The target is a HIT domain-containing protein from Lachnoanaerobaculum.

Target sequence: MKDNNCAYCVQGDLLDKFGYPVGQMESGYLYIFKEQTKMGRVILAYKDHVSEIVDISDEERNLFFADVNKIAKVVHKVFAPSKVNYGMYGDTGCHLHMHIVPKYEGGDEWGSTFTMNPDKKYLKDSDYEEMAKIFRRDLNIEK

Starting antibody Fv, numbered sequentially along each chain: VH: EVQLVESGGGLVKPGGSLRLSCAASGYIIDFYETHWVRQAPGKGLEWIGYIVEALGELHYNEKFKTRFTISVDKAKNSAYLQMNSLRAEDTAVYYCTRDIGGTHISAYWGQGTLVTVSS VL: DIQMTQSPSSLSASVGDRVTITCRASEDISNKLAWYQQKPGKVPKLLIYDASSLHTGVPSRFSGTGSGTDYTLTISSLQPEDVATYFCQQVYKLPLTFGQGTKLEIK

Here is the predicted structure of the unmutated complex.
Amino acid sequence: MKDNNCAYCVQGDLLDKFGYPVGQMESGYLYIFKEQTKMGRVILAYKDHVSEIVDISDEERNLFFADVNKIAKVVHKVFAPSKVNYGMYGDTGCHLHMHIVPKYEGGDEWGSTFTMNPDKKYLKDSDYEEMAKIFRRDLNIEK
Amino acid sequence: EVQLVESGGGLVKPGGSLRLSCAASGYIIDFYETHWVRQAPGKGLEWIGYIVEALGELHYNEKFKTRFTISVDKAKNSAYLQMNSLRAEDTAVYYCTRDIGGTHISAYWGQGTLVTVSS
Amino acid sequence: DIQMTQSPSSLSASVGDRVTITCRASEDISNKLAWYQQKPGKVPKLLIYDASSLHTGVPSRFSGTGSGTDYTLTISSLQPEDVATYFCQQVYKLPLTFGQGTKLEIK
Repeated sequence: MKDNNCAYCVQGDLLDKFGYPVGQMESGYLYIFKEQTKMGRVILAYKDHVSEIVDISDEERNLFFADVNKIAKVVHKVFAPSKVNYGMYGDTGCHLHMHIVPKYEGGDEWGSTFTMNPDKKYLKDSDYEEMAKIFRRDLNIEK
Repeated sequence: EVQLVESGGGLVKPGGSLRLSCAASGYIIDFYETHWVRQAPGKGLEWIGYIVEALGELHYNEKFKTRFTISVDKAKNSAYLQMNSLRAEDTAVYYCTRDIGGTHISAYWGQGTLVTVSS
Repeated sequence: DIQMTQSPSSLSASVGDRVTITCRASEDISNKLAWYQQKPGKVPKLLIYDASSLHTGVPSRFSGTGSGTDYTLTISSLQPEDVATYFCQQVYKLPLTFGQGTKLEIK
């Protein structure tokens, strides 16, 4: 199921505005969120264009959350956050996705919810690929 | 575990140069603030500057900006402090530190390396 | 540049005493203040961040309070191992600046 107006379905220029591709997992596609105020923030987008977790089977939901857990373990290993926050927000977006957001005690927005679309800090272009390679290695995934 | 180890301190004559190294382990140095802080014997702490290599962020205390340069070597997971035109008042223990996630708060400190500038 | 002024410059106290050390900023720093402990011959160690939040592993007898320009580090019951110099640091605006330090000794 695809939607021509959905960045996760179409990818390309729409996705490139906010995400850097890491690779495919069992349940969907992993992207580095380009805005890196919270260093190591990523997005897991579900493989199909469905709106919410209620729109998929229990088995598919369990696989999705299993992938979230695998990604979070890599985030803990590589970035050593104090906690990881998880957010599925989609009032206007119709494609199931999970923000996986490392947070640091004493750091940005500690003790409150994370900002969905900040516009403060971006990696150098080559460093997105370097971060993506780390995730691919530790998750044992390609492209 | 997070560790930082400074090296490269020693005795140098006024006007000389010295490069200090900060070897990081237990984390990827590129993604965090690496600060340099110094302490003259029997004195307080003085902030020199910091770098976040992955963000291209580099900031100096104006006091040092013309003589000191901070850099990172990704391959060695290390930061450096290049000090030029050294003066007697630059005699200090030099520390590298890592912050808490972009906060400028130095949560991890190396053991320090002594720089002595004298004739 | 934001100047940080600590008071007192030194003090002596007995084991079990309540000790307070103050730090004044030359302008509002919005609780962006850290406290460090440096024991004799050792490197500085983070005690408190964001004016009042206790860093992991720091004994609960340490606490921080304050807002705006005026901040306080308190040791509720002084222990022998607390002999150190204490520094505040503002992390609100570059250049980052430390207080001159407060040397704490046991009588």

All structures and binding effects described here are predicted by computation, and none is measured in a laboratory.

The first step pairs heavy D30Q with light D50Y, and predicted affinity increases sharply. Heavy D30, in CDR-H1, sits close to the target's acidic D127 and E130, while the neutral glutamine only grazes them, which probably relieves a repulsion. In CDR-L2, light Y50 rests against target G106, which the aspartate hardly reaches. Either replacement could be responsible, and both enter the baseline.

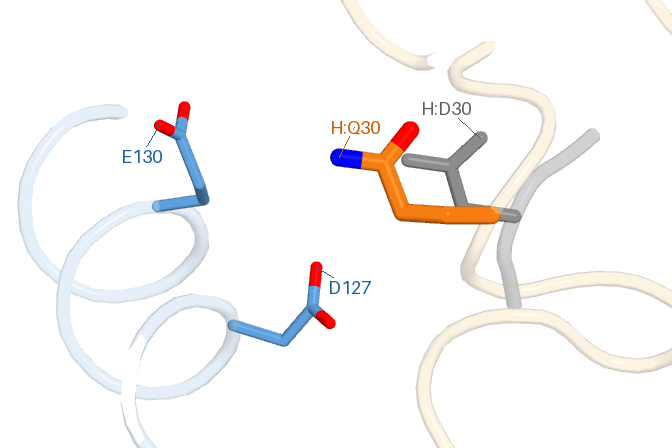
Heavy D30Q beside target D127 and E130, with the old side chain in gray, the new one in orange and target residues in blue. Each close-up shows one of several predicted models, with close polar atoms joined by dashes; a bond that most other predictions lack is treated as absent in the text.

Heavy I28V with heavy G101Y comes out behind in the prediction. Valine keeps the isoleucine's contact with target I134. In CDR-H3, where glycine only brushes target Y104, heavy Y101 lies against target M39 and Y104 and hydrogen bonds to the Q36 backbone. These added contacts do not explain the decline, and the baseline stands.

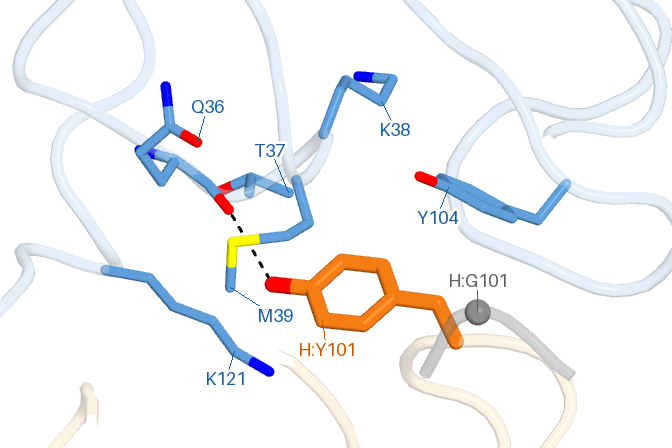
Heavy G101Y with target Q36, T37, K38, M39, Y104 and K121.

Combining heavy L55F with heavy G101Y is disfavored by the calculation. In CDR-H2, the phenylalanine extends the leucine's contacts with target M39, K121 and L123 to Q36 and Y122, while heavy Y101 bonds to the backbone of target Q36 and T37. However, heavy F31 leaves target I134, and the hydrogen bonds from heavy Y32 to target V78 and from light S53 to target E105 disappear. Fitting both new rings around target M39 may shift the rest of the interface. Neither is kept.

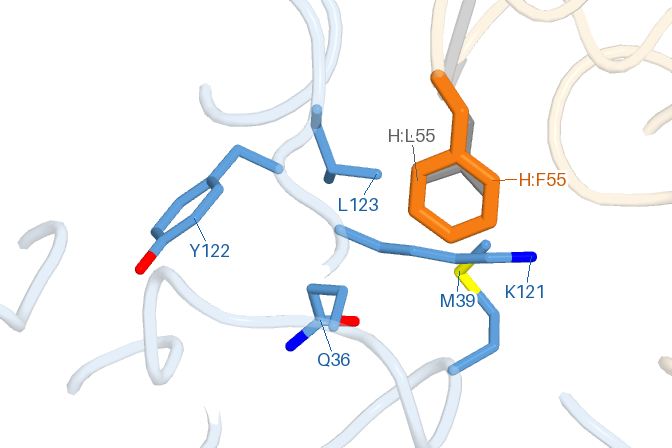
Heavy L55F with target Q36, M39, K121, Y122 and L123.

The next step, heavy Y32F and G101Y with light Y50D, leaves predicted affinity about the same. Without its hydroxyl, heavy F32 gives up hydrogen bonds to the backbone of target V78 and F79, but nestles among M39, F79 and Y104. Heavy Y101 covers target T37, K38, M39 and Y104, while light D50 largely lets go of target G106. Gains and losses appear to cancel, and the baseline is unchanged.

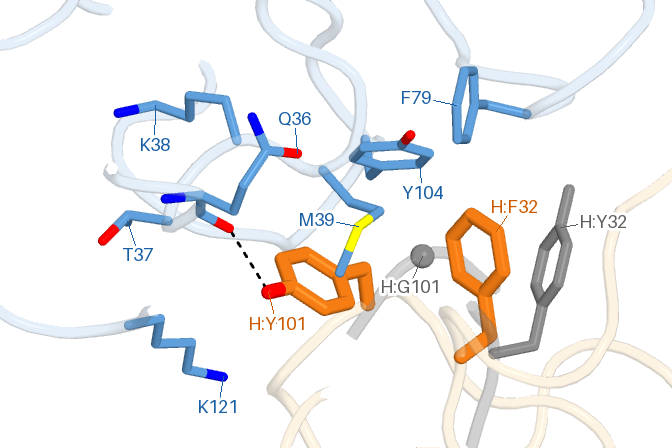
Heavy G101Y and Y32F among target residues including Q36, M39, F79 and Y104.

With heavy Y32F and L55F, the design ranks about level with the baseline. Heavy F32 again trades hydrogen bonds for nonpolar contact, and heavy F55 again reaches target Q36 and Y122. Heavy I28 and I100 gain contacts, but heavy F31, light Y50 and light S53 lose some. The interface seems rearranged without net benefit, and the pair is set aside.

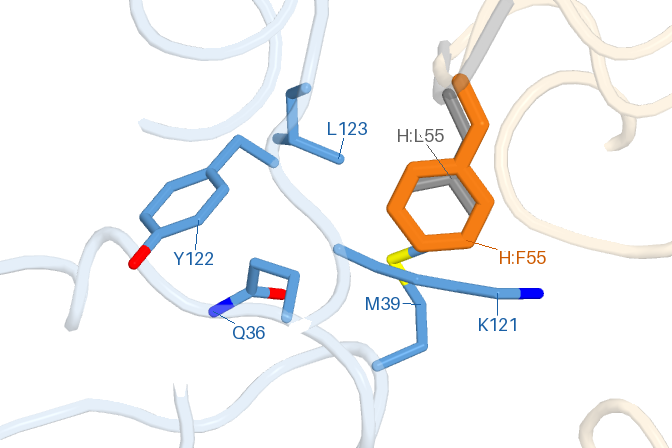
Heavy L55F, shown against target Q36, M39 and K121 through L123.

Heavy G101T with light Y49F and S53H is predicted to impair binding. The threonine adds contact with target Y104, but both light chain replacements remove a hydrogen bond to target E105: framework residue F49 still lies against it, and H53 scarcely meets it. Depriving a carboxylate of its hydroxyl partners is a plausible cost, although the step does not isolate it. The baseline holds.

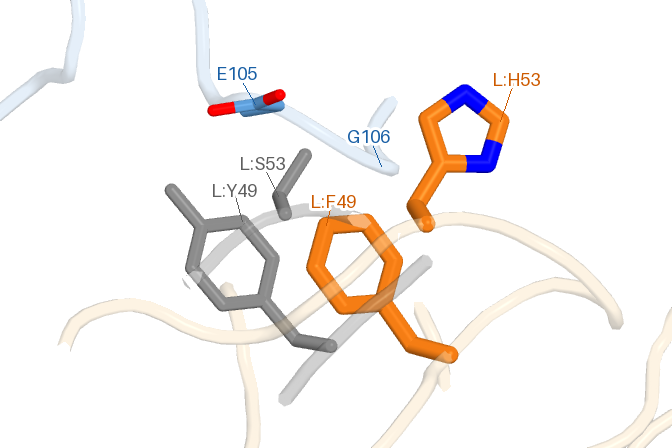
Light Y49F and S53H near target E105 and G106.

When heavy Y32W, V52T and A54L are made together, predicted affinity decreases steeply. In the baseline, heavy Y32 bonds to the backbone of target V78 and F79, heavy V52 skims target M39, and heavy A54 sits against target D127 while pairing backbone to backbone with K124. The variant cannot be placed reliably on the target, so its contacts are unknown. Tryptophan or leucine may be too bulky for these sites. All three replacements are dropped.

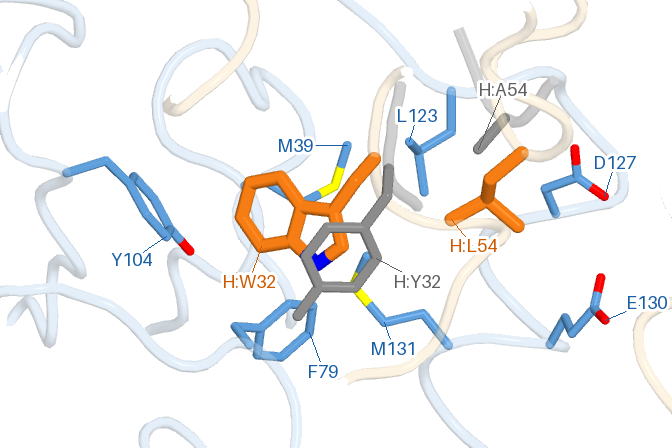
Heavy A54L and Y32W with target residues including M39, F79, Y104, L123 and D127.

A step carrying heavy E53Q and G56D ranks lower. The glutamine removes a negative charge near target D127, but also the salt bridge to target K124. Heavy D56 forms its own bridge to that lysine, while heavy F31 loses target I134. Moving the charge along CDR-H2 apparently fails to compensate, and the loop may also miss the flexibility of its glycine. Neither replacement carries forward.

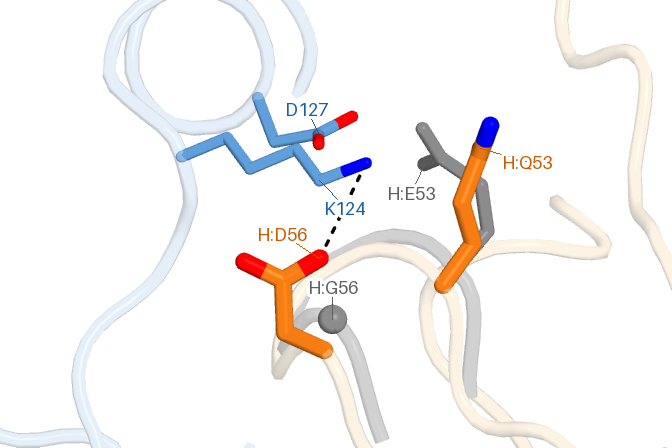
Heavy E53Q and G56D beside target K124 and D127.

Heavy F31I with light Y50Q comes out far behind in the prediction. Heavy F31 fills a hydrophobic patch formed by target M39, F79, M131 and I134, whereas light Y50 leans only on target G106. No dependable model of the new complex emerges. A smaller, branched side chain failing to fill the patch is the likelier cause, though that is an inference. The baseline stays.

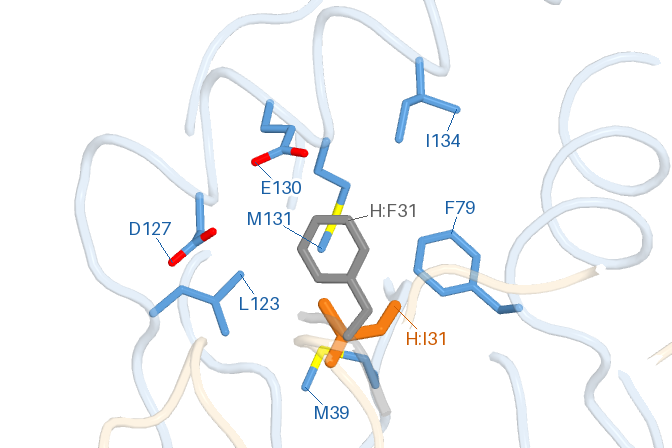
Heavy F31I with target residues including M39, F79, M131 and I134.

The combination of heavy G56W with light Y49R and S53R is strongly disfavored by the calculation. Both arginines replace hydrogen bonds to target E105 with salt bridges, and the tryptophan settles against target K124, which glycine hardly meets. Apart from heavy F31 losing target I134, the contacts look attractive and do not account for so large a fall. Crowded positive charges or the loss of the glycine might contribute. The variant is discarded.

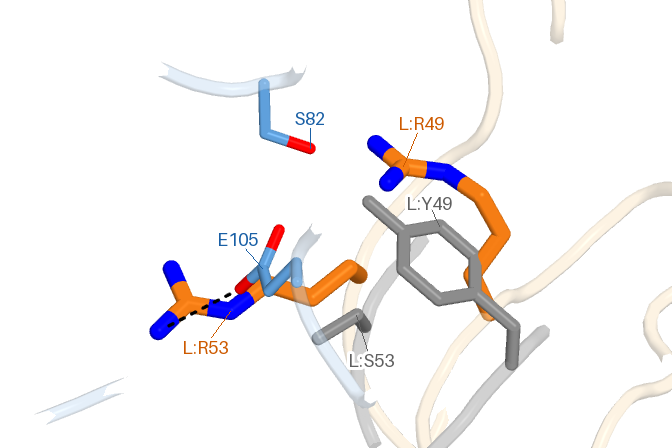
Light S53R and Y49R with target S82 and E105.

With heavy E53T and light Y49R and Y50H, predicted affinity decreases. Heavy T53 makes a backbone hydrogen bond with target K124 in place of the glutamate's salt bridge. Light R49 exchanges a hydrogen bond for a salt bridge to target E105, and light H50 bonds to that residue's backbone while still touching target G106. These gains may not offset the lost bridge and the separation of heavy F31 from target I134. The baseline is retained.

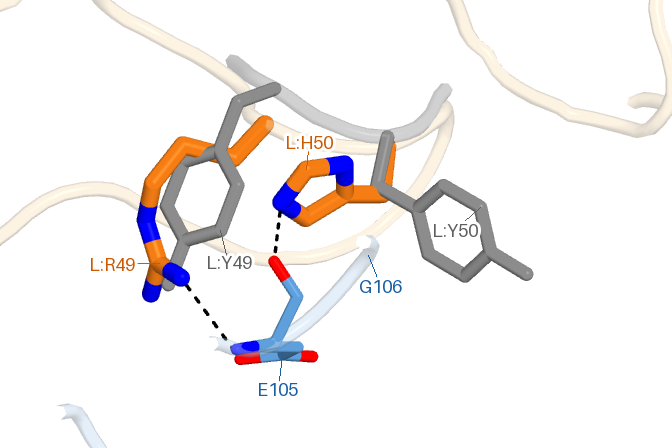
Light Y50H and Y49R near target E105 and G106.

Heavy I28V and Y32F with light H55K are predicted to improve binding. Light H55 has no lasting contact with the target, but lysine forms a salt bridge to target E105 while light Y49 keeps its hydrogen bond. Heavy V28 retains target I134 and adds packing and a backbone hydrogen bond with V78. Heavy F32 settles among target M39, F79 and Y104, and heavy R98 bonds to the target F79 backbone, as the tyrosine did. Losses include the bridge from heavy E57 to target K121. The lysine is an appealing explanation, but it is not tested alone. All three replacements join the baseline.

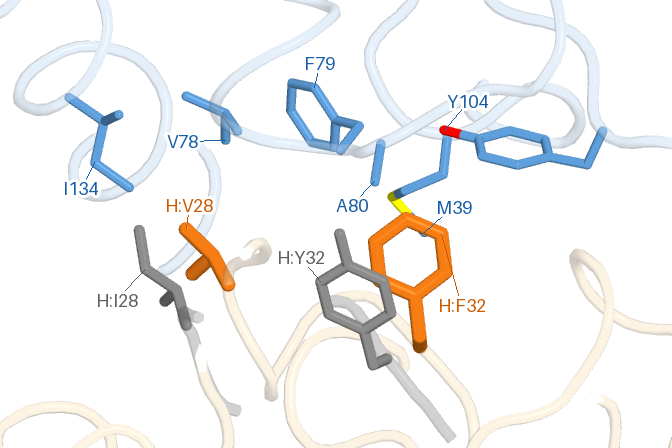
Heavy Y32F and I28V with target M39, V78, F79, A80, Y104 and I134.

Against this baseline, heavy E53Y with light K55Y ranks lower. The tyrosines lie against target K124 and E105, respectively, but each removes a salt bridge to that same residue. This suggests that aromatic contact is a poor substitute for complementary charge at one or both sites. The charged residues stay.

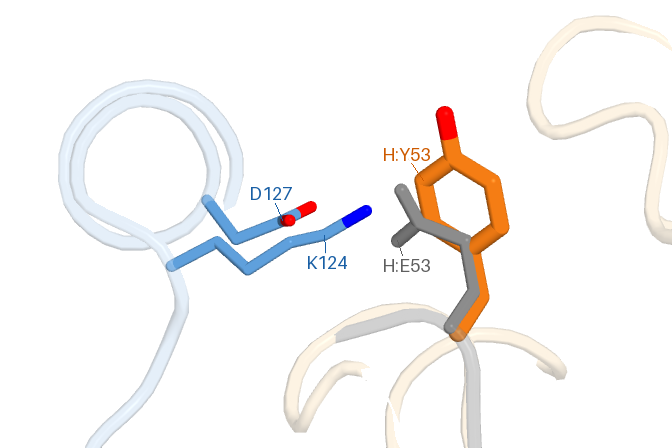
Heavy E53Y beside target K124 and D127.

Heavy G101Y with light Y50D comes out ahead in the prediction. Where glycine makes only glancing contact, heavy Y101 bonds to the target Q36 backbone and spreads over T37, K38, M39 and Y104. Heavy F31 regains target I134 and heavy R98 adds a bond to the target A80 backbone, though heavy L55 loses target M39 and K121. Light position 50 only grazes target G106 with either side chain, so the contacts point to heavy Y101. Its earlier appearances bring no gain, which suggests that any benefit depends on the accompanying residues. Both replacements are kept.

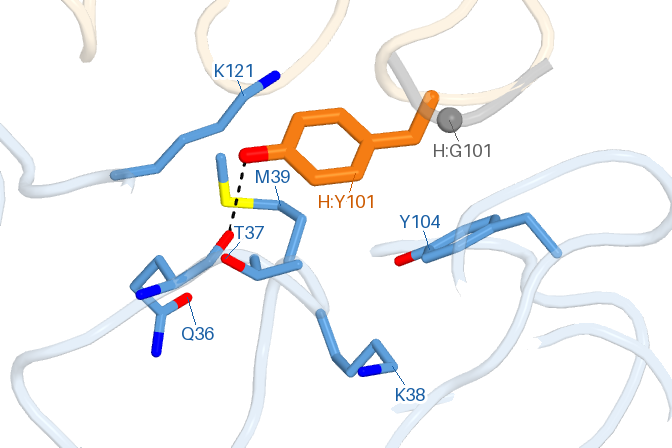
Heavy G101Y alongside target Q36 through M39, Y104 and K121.

The resulting design is the best overall and ranks far higher than the start, with a confidently predicted interface. It carries heavy I28V, D30Q, Y32F and G101Y and light H55K, with light position 50 back at its original aspartate.

Final sequence: VH: EVQLVESGGGLVKPGGSLRLSCAASGYVIQFFETHWVRQAPGKGLEWIGYIVEALGELHYNEKFKTRFTISVDKAKNSAYLQMNSLRAEDTAVYYCTRDIYGTHISAYWGQGTLVTVSS VL: DIQMTQSPSSLSASVGDRVTITCRASEDISNKLAWYQQKPGKVPKLLIYDASSLKTGVPSRFSGTGSGTDYTLTISSLQPEDVATYFCQQVYKLPLTFGQGTKLEIK

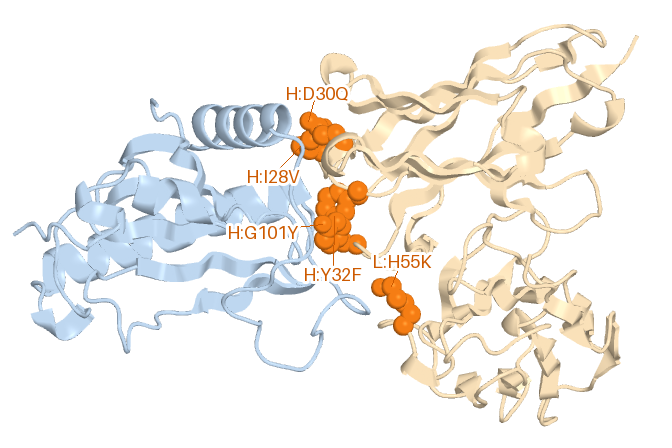
The whole final complex, with the target in pale blue, the binder in pale orange and side chains that differ from the start as orange spheres.

For this target, the predictions favor an aromatic core: heavy F31 on target M39, F79, M131 and I134, heavy F32 beside it and, in this setting, heavy Y101 spanning target Q36 to M39 and Y104. Compact heavy V28 and A54 pair with the target backbone at V78 and K124, and heavy R98 bonds to it at F79 and A80.

Around that core they favor matched charges: neutral heavy Q30 near target D127 and E130, acidic heavy E53 at target K124, and basic heavy K74 at target D127. Target E105 is best served by a hydrogen bond from light Y49 and a salt bridge from light K55.

The cautions all come from combined replacements. The predictions argue against an acid at heavy 30, shrinking heavy F31, enlarging heavy 32 and 54 together, replacing heavy E53 or G56, and exchanging the hydroxyls of light Y49 and S53 for other groups, even positively charged ones.